Designing a minibinder for a bacterial copper-binding protein

The target is a copper-binding protein from a Hyphomicrobiales bacterium, possibly just one domain of it. Its binding site combines a short helical stretch with neighbouring loops.

Target sequence: MNRTNAFCAGMFFSVAALTLAAPAYAHHSHANVVEETIELSGTVKEFEWTNPHSWITLDVVNNETGAHQEWLLEARAPAQLLRRGWQRDSLKPGDVVSVTLRPLRSGGPGGLVRLITFPDGSKLQDEQRAPDR

Starting minibinder, 82 residues: QEDEDLDEEELDEFEEILSEFYQAAQEIEEESDEESSEERKEIMEEKKQQLKGMPNLDKMVRYLQKLAVNDPDMQFVLRLLQ

Computed backbone of the complex, before any changes:
């Protein structure tokens, strides 16, 4: 019946809550993702080649409803990506890709990138520990 | 046998510390507050010393320099370790 302290009714806007909690600490908290991976397909909206982590904004369409949802995906730092064959221009706005990722525990639209697959079958890896076989 | 035979685990550690060093350097350049800048300089120097203490530093730097063909900022940062 009443709202406690500055959160929106019925749609606990993740923007406000995440803004207060996320900026300084999310950068190192891989504990914020689950271990199992999921696969998404979408269109790259932005690729930020930056430290300490690079970022991919992916536009994902729900196949059943046609609704668009923006996903914010974390990748490794540029030095780590370079060794894995990435370059600053490996992803461009408009690229259609399939992404294997570890999703956020919160269920929000985000996670840690493990693999990018392009339509021609080429791949970019961002695995942290286990090499592929 | 190859001379560039670098340990994957050692490379992962190098790259992680390097990204922290790089981040500290960027934050100093963006921040004009002297007190905060001084704190970040301490972090940057700490990470630089960690990197310089690693075995095979020169090989790892040269290796990343070869990979960073389109990244002049990374080239500059790697030169700071030489």
């Amino acid at each position: 019946m009443n709202r406690t302290n500055a959160f929106c009714a019925g749609m606990f806007f993740s923007v406000a809550a995440l803004t207060l909690a996320a900026p300084a600490y999310a950068h190192h908290s891989h504990a914020n993702v689950v271990e199992e991976t999921i696969e998404l397909s979408g269109t790259v909206k932005e690729f930020e080649w930056t430290n300490p982590h690079s970022w991919i904004t992916l536009d994902v369409v729900n196949n059943e409803t046609g609704a668009h949802q923006e996903w914010l995906l974390e990748a490794r730092a540029p030095a780590q990506l370079l060794r894995r064959g990435w370059q600053r221009d490996s992803l461009k706005p408009g690229d259609v890709v399939s992404v294997t990722l570890r999703p956020l525990r919160s269920g929000g639209p985000g996670g840690l990138v493990r693999l990018i697959t392009f339509p021609d079958g080429s791949k970019l890896q961002d695995e942290q520990r286990a090499p592929d076989r | 046998q190859e001379d560039e035979d670098l340990d994957e685990e050692e490379l992962d550690e190098f790259e992680e510390i390097l990204s922290e060093f790089y981040q500290a350097a960027q934050e100093i350049e963006e921040e004009s507050d002297e007190e905060s800048s001084e704190e970040r300089k301490e972090i940057m120097e700490e990470k630089k010393q960690q990197l310089k203490g690693m075995p095979n530093l020169d090989k790892m730097v040269r290796y990343l320099q070869k990979l960073a063909v389109n990244d002049p900022d990374m080239q500059f940062v790697l030169r700071l370790l030489q």

The target's helical stretch offers nonpolar Pro78, Ala79 and Leu82 beside polar Gln80 and positively charged Arg83 and Arg84. Its loops contribute Trp49, Asn51, Pro52, Gln87 and Arg88. All structures and binding effects described here are computed predictions, not measurements.

Each mutant is made from the working design, the best so far, and compared with it. Swaps always refer to binder residues.

Mutant 1. What do Y63M and L64R do in the binder's third helix, where Tyr63 rests against target Arg83 and Leu64 against target Ala79?

Result: The mutant is inferior by the score and has no reliable modelled pose. An arginine may be unwelcome near target Arg83, though losing the aromatic ring could also matter.

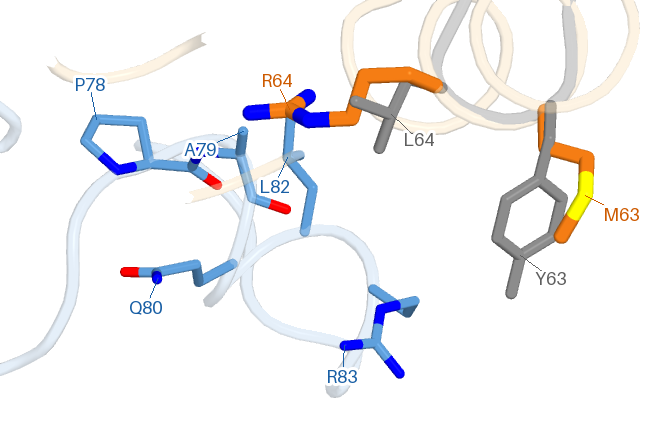
Y63M and L64R on the earlier pose near target Ala79 and Arg83, with old side chains gray, new ones orange and target residues blue. Here and below, any dashes link polar atoms that lie close in one sampled model; only those that persist from model to model count as bonds in the text.

Mutant 2. How do M74L and V77G fare in the fourth helix? Binder Met74 touches target Pro78 and Ala79, while Val77 makes no lasting contact.

Result: The score is about level, so the starting design stays. Leu74 keeps the Ala79 contact but loses Pro78, suggesting that another nonpolar side chain of similar size can serve here.

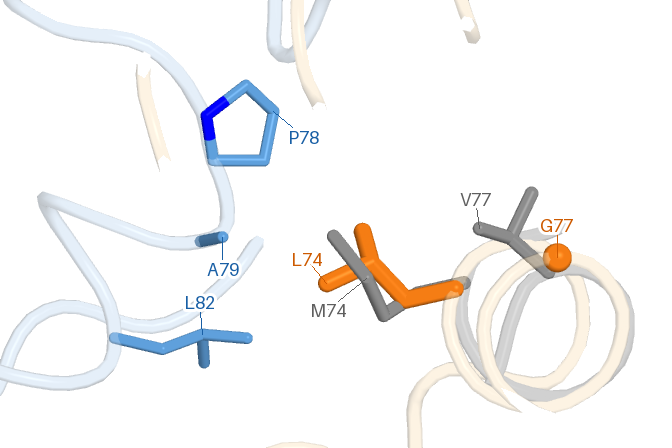
M74L and V77G with target Pro78, Ala79 and Leu82.

Mutant 3. What follows from S19H and L67V? Binder Ser19 grazes target Asn51, Pro52 and Ala77. Binder Leu67 lies against target Leu82 and Arg83, and its backbone hydrogen-bonds to Gln87.

Result: This pair is far inferior by the score, and the binder cannot be placed with confidence. Histidine may crowd the target's loop, or valine may be too short to replace leucine.

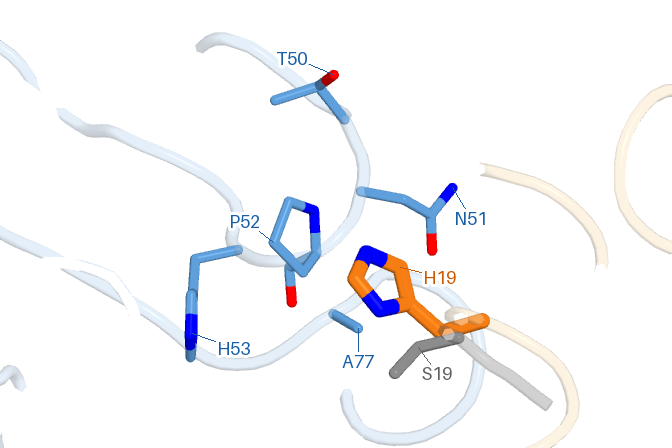
S19H on the earlier pose, near target Asn51, Pro52 and Ala77.

Mutant 4. What about L11Q and L67G, which replace two binder leucines that both lean on target Arg83?

Result: By the score it is far inferior, with no dependable pose. Leucines can cover the hydrocarbon part of an arginine side chain, and both swaps plausibly reduce that cover.

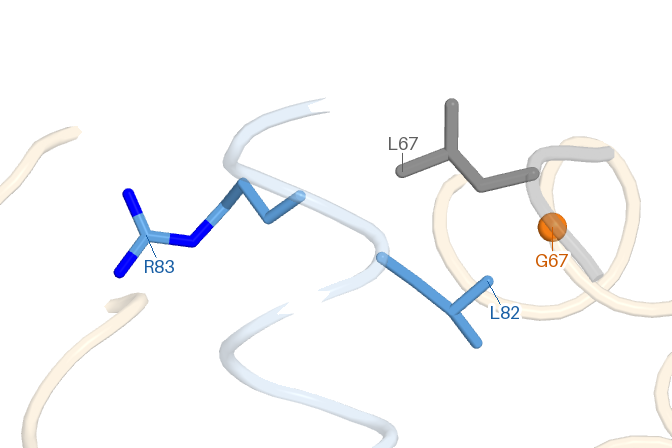
L67G on the earlier pose, beside target Leu82 and Arg83.

Mutant 5. How does the design respond to E16K and D73R? Binder Glu16 has no stable contact, and Asp73 only brushes target Arg88.

Result: The mutant is far inferior by the score, and its placement is uncertain. Turning two negative charges positive probably works against an arginine-rich site.

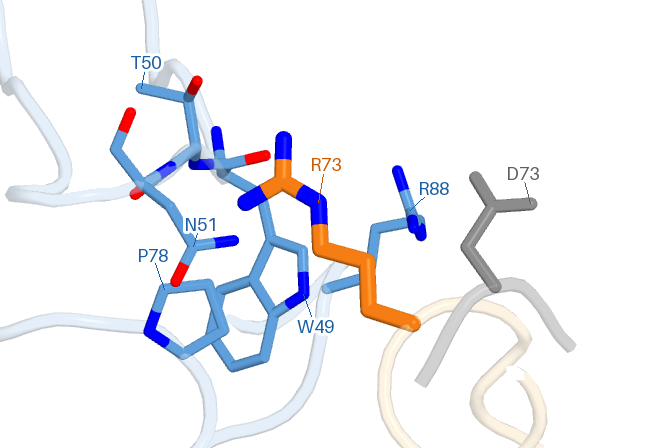
D73R on the earlier pose, near target Trp49, Asn51 and Arg88.

Mutant 6. What happens with E20D and L67D? Binder Glu20 has no regular partner, whereas Leu67 sits against target Leu82 and Arg83.

Result: It is inferior by the score and lacks a trustworthy pose. Even beside an arginine, a negative charge may be a poor substitute for leucine's nonpolar bulk.

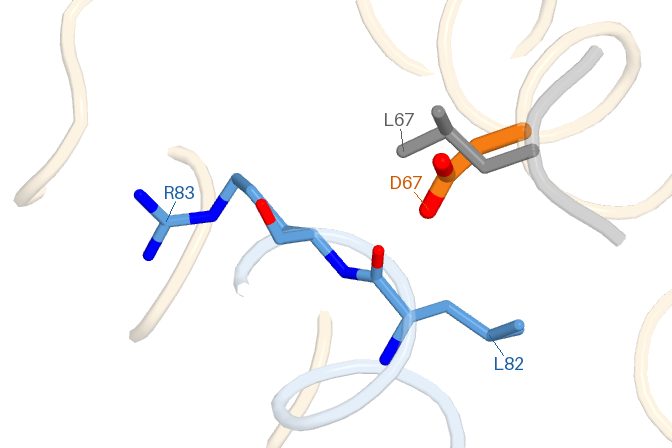
L67D on the earlier pose, next to target Leu82 and Arg83.

Mutant 7. What do S19A and Q23H do in the first helix? Binder Ser19 skims target Asn51, Pro52 and Ala77, and Gln23 rests on Pro52.

Result: The mutant is far superior by the score and becomes the working design. Ala19 settles against Asn51 and Pro52, while His23 keeps the Pro52 contact. The pose shifts, adding hydrogen bonds from binder Asp12 to target Gln80 and binder Asp73 to target Asn51. Binder Leu67 moves from target Leu82 and Arg83 to Ala79, and Tyr63 leaves Arg83. A small methyl group may fit the loop better than a hydroxyl, and a ring may suit proline, but the two effects cannot be separated.

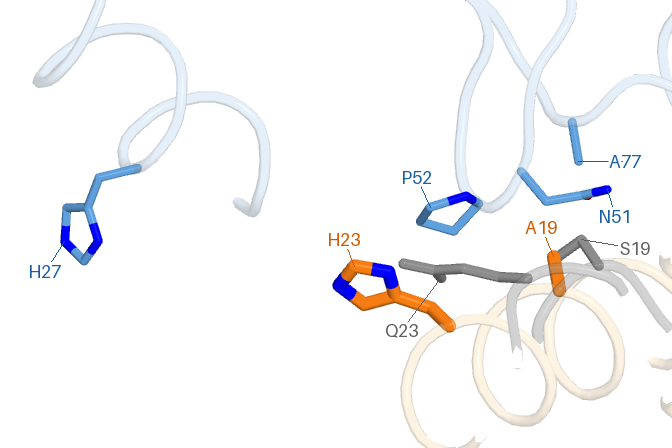
S19A and Q23H with target Asn51, Pro52 and Ala77.

Mutant 8. How do L11Y and D12E compare? Binder Leu11 touches target Arg83. Binder Asp12 forms salt bridges with target Arg83 and Arg84 and a backbone hydrogen bond to Gln80.

Result: The score hardly moves, and neither swap is kept. Tyr11 still meets Arg83, and Glu12 retains the salt bridges but loses the Gln80 bond as the pose shifts. Either acid seems able to reach the arginines.

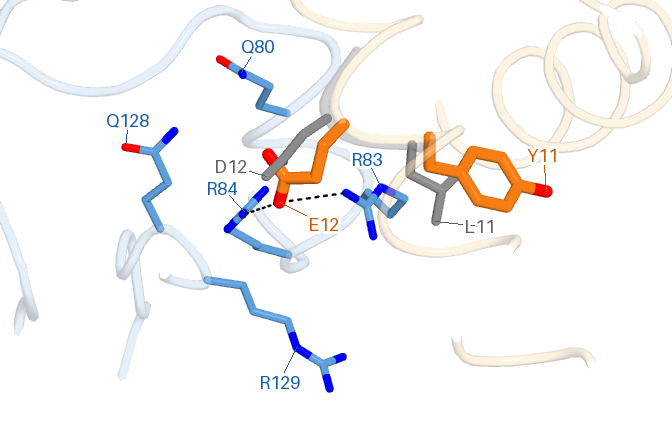
L11Y and D12E near target Arg83 and Arg84, with the old binder laid onto the new pose.

Mutant 9. What comes of E16S and A19T? Binder Glu16 now brushes target Gln80, and Ala19 sits against target Asn51 and Pro52.

Result: By the score, the pair is far inferior. In a shifted pose, Ser16 hydrogen-bonds to Gln80 and Thr19 adds a contact with target Ala77, gains that do not explain the decline. Threonine's branching or the lost negative charge may be responsible.

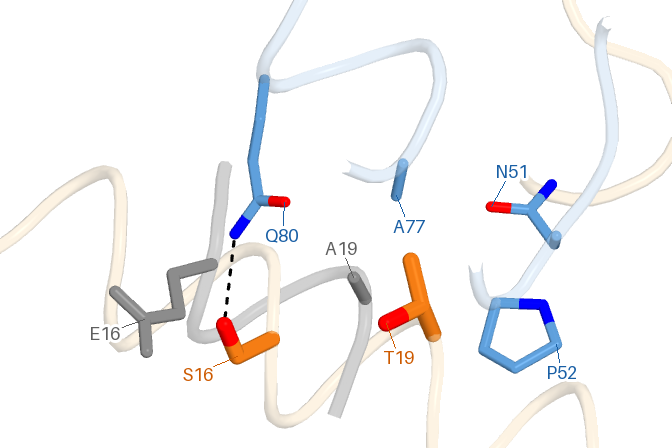
E16S and A19T with target Asn51, Pro52, Ala77 and Gln80.

Mutant 10. What is the effect of D12E and Y22V? Binder Asp12 pairs with target Arg83 and Arg84, and Tyr22 lies on target Asn51.

Result: This mutant is superior by the score, and both swaps are carried forward. Glu12 and Val22 keep those partners. The pose shifts so that binder His23 reaches target Asn51, Tyr63 regains Arg83 and Leu67 returns from Ala79 to Leu82, while Asp73 loses its bond to Asn51. D12E brought no gain alongside L11Y, so the smaller residue at 22, or the combination, may improve the fit.

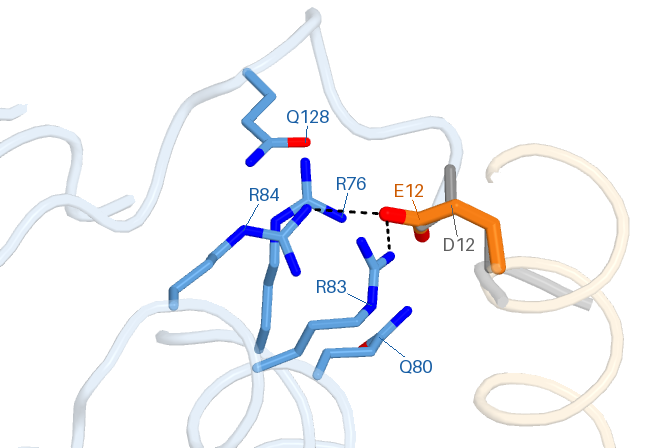
D12E near target Gln80, Arg83 and Arg84, with the old binder laid onto the new pose.

Mutant 11. What do E8S and M74F change? Binder Glu8 forms a salt bridge with target Arg83, and Met74 covers target Pro78, Ala79 and Leu82.

Result: It is far inferior by the score. Ser8 hydrogen-bonds to target Arg83 and the Ala130 backbone, and Phe74 keeps methionine's partners. However, the pose shifts: binder Leu67 loses target Arg83 and Gln87, and binder Asp71 loses its hydrogen bond to target Trp49. The rigid ring may displace its neighbours, though removing Glu8's charge could also contribute.

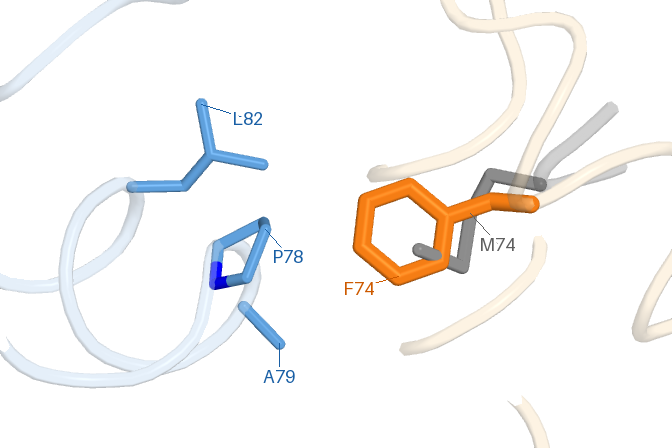
M74F near target Pro78, Ala79 and Leu82, with the old binder laid onto the new pose.

Mutant 12. How about E15W and V69L? Binder Glu15 lies across target Ala79, Gln80 and Arg83, forming a salt bridge with the last. Val69, in a binder loop, grazes target Gln87.

Result: The design is far inferior by the score, and no convincing pose emerges. A likely cause is that tryptophan removes the charge pair and adds bulk at the centre of the interface.

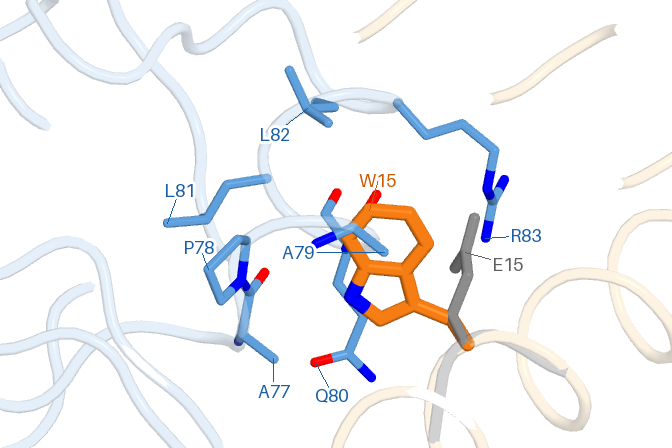
E15W on the earlier pose, near target Ala79, Gln80 and Arg83.

Mutant 13. Where do D3E and Y63F lead? Binder Asp3 has no lasting contact, and Tyr63 rests on target Arg83.

Result: The two designs are comparable by the score, so the working design stands. Phe63 still meets Arg83 in a shifted pose, suggesting that the hydroxyl is dispensable.

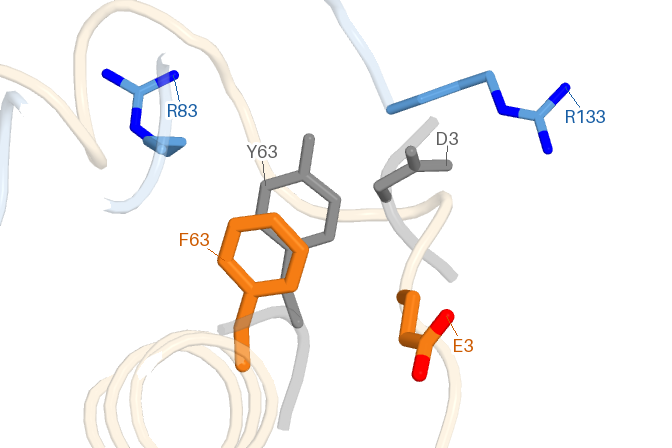
D3E and Y63F with target Arg83 and Arg133.

Mutant 14. What do L67G and D73E do together? Binder Leu67 contacts target Leu82, Arg83 and Gln87, and Asp73 now forms a salt bridge with target Arg88.

Result: They give a far inferior design by the score. The pose shifts, and Glu73 keeps the salt bridge, but Gly67 only skims Leu82. Lost nonpolar packing is the likeliest reason, consistent with every earlier replacement of Leu67.

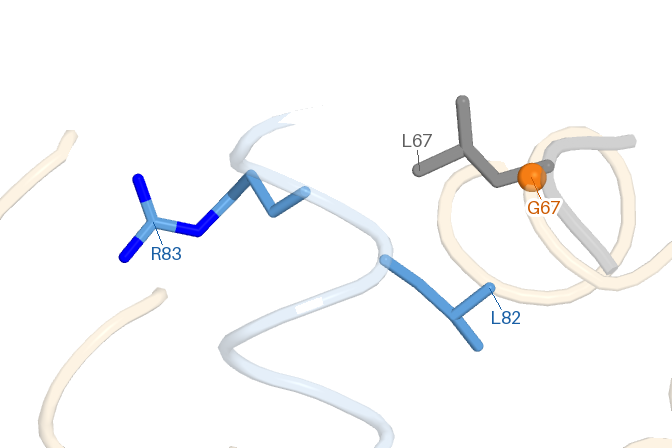
L67G with target Leu82 and Arg83.

Mutant 15. What follows from Y63F and L64H? Binder Tyr63 lies against target Arg83, while Leu64 now only brushes target Ala79.

Result: Superior by the score, this becomes the working design. Phe63 keeps the Arg83 contact, and His64 makes fuller contact with Ala79. Since Y63F changed little when paired with D3E, the histidine's fit probably contributes, perhaps together with Phe63.

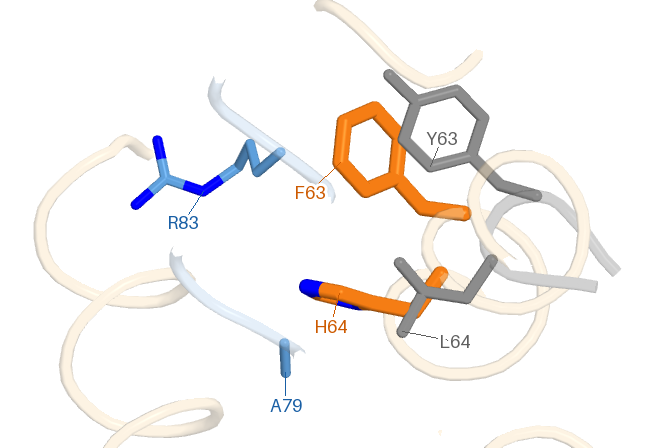
Y63F and L64H with target Ala79 and Arg83.

Mutant 16. How do E15M and H23I fare? Binder Glu15 touches target Ala79 and Gln80 and pairs with Arg83, while His23 rests on target Asn51 and Pro52.

Result: The mutant is far inferior by the score and cannot be placed reliably. Methionine offers length without charge, which again points to the salt bridge, although losing the histidine ring may matter too.

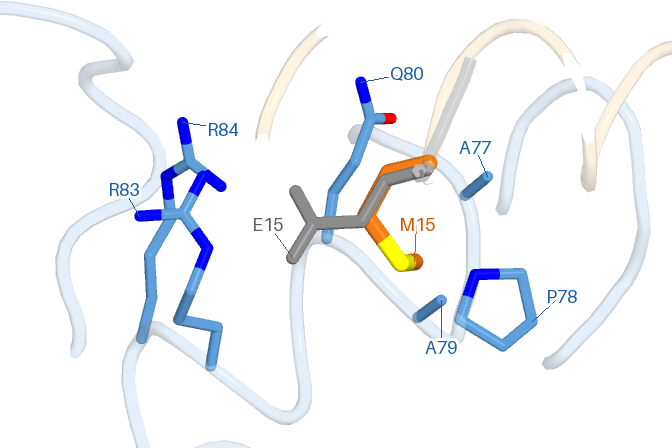
E15M on the earlier pose, near target Ala79, Gln80 and Arg83.

Mutant 17. What about D3E and S36L, in the binder's opening loop and second helix, where neither old residue steadily touches the target?

Result: The score is essentially unchanged, and the swaps are not kept. Neither new residue engages the target, which may explain this, although binder His64 loses its contact with target Ala79.

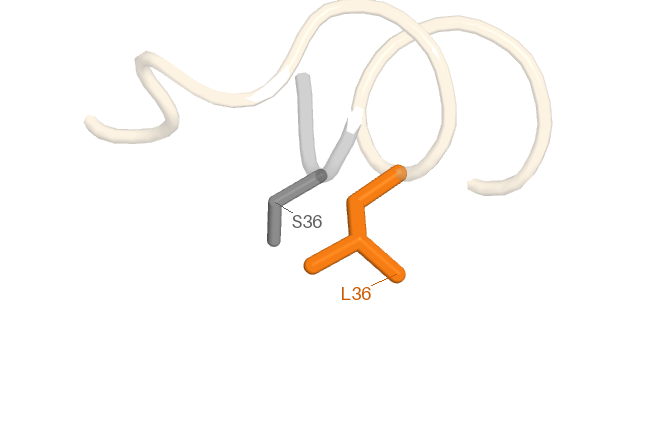
S36L, with no target residue close enough to draw.

Mutant 18. What happens with D3E and L80A? Like Asp3, Leu80 in the binder's fourth helix has no regular target partner.

Result: It roughly ties with the working design by the score and is set aside. Glu3 and Ala80 form no lasting contacts, so both appear to lie outside the interface.

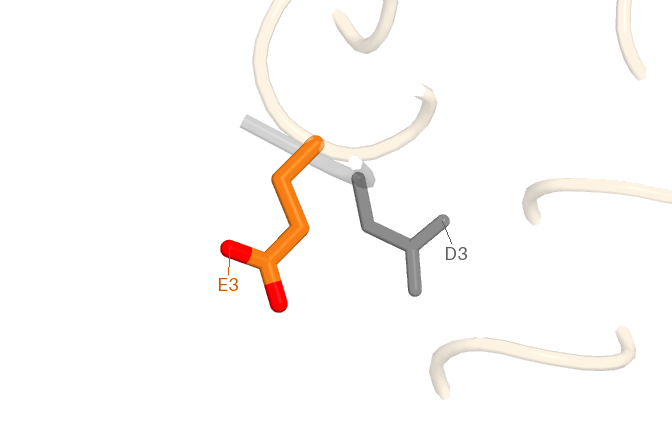
D3E, with the old binder laid onto the new pose and no target residue close enough to draw.

Mutant 19. What do the loop swaps D7T and V69K do? Binder Asp7 has no stable contact, and Val69 lightly touches target Gln87.

Result: The score stays about even, and the working design is retained. Neither new residue holds a contact. Elsewhere, binder Glu8 gains a salt bridge with target Arg83 while His64 loses target Ala79, changes that may offset each other.

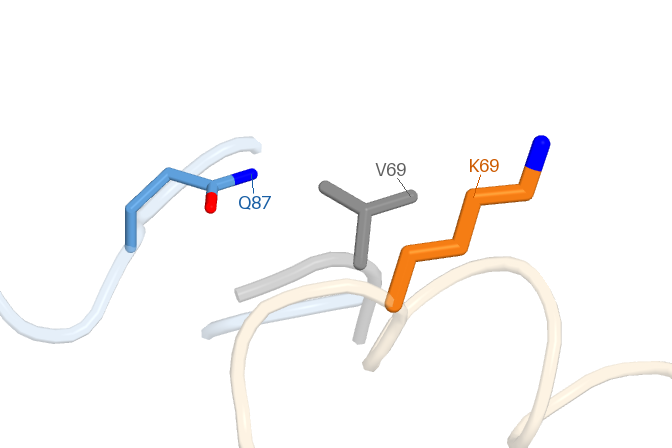
V69K with target Gln87.

The best design overall is mutant 15, which carries S19A, Q23H, D12E, Y22V, Y63F and L64H. It is far superior to the start by the score, and its interface is predicted with confidence.

Final sequence: QEDEDLDEEELEEFEEILAEFVHAAQEIEEESDEESSEERKEIMEEKKQQLKGMPNLDKMVRFHQKLAVNDPDMQFVLRLLQ

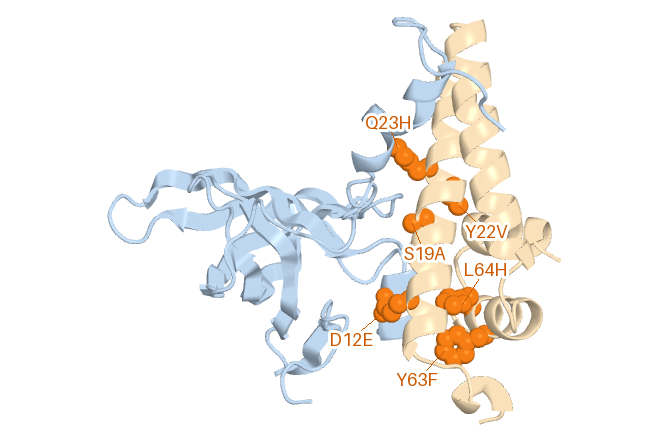
The final complex, with the target pale blue, the binder pale orange and side chains that differ from the start as orange spheres.

The predictions favor a binder that meets this target's arginines with acids: Glu12 for target Arg83 and Arg84, Glu15 for Arg83, and Asp71 and Asp73 for Arg88, with Asp71 also bonding to target Trp49. They also favor close packing over the target's helix. Binder Leu67 covers Leu82 and Arg83, Leu11 and Phe63 lean on Arg83, His64 meets Ala79, and flexible Met74 spans Pro78, Ala79 and Leu82. Against target Asn51 and Pro52, the preferred combination is a small Ala19, a compact Val22 and the ring of His23.

Because the swaps came in pairs, advice on single positions is an inference. The predictions argue against shortening binder Leu67, removing the acid at 15, putting threonine or histidine at 19, or placing phenylalanine at 74. They also discourage new positive charges at binder positions 16, 64 and 73, close to an already positive site.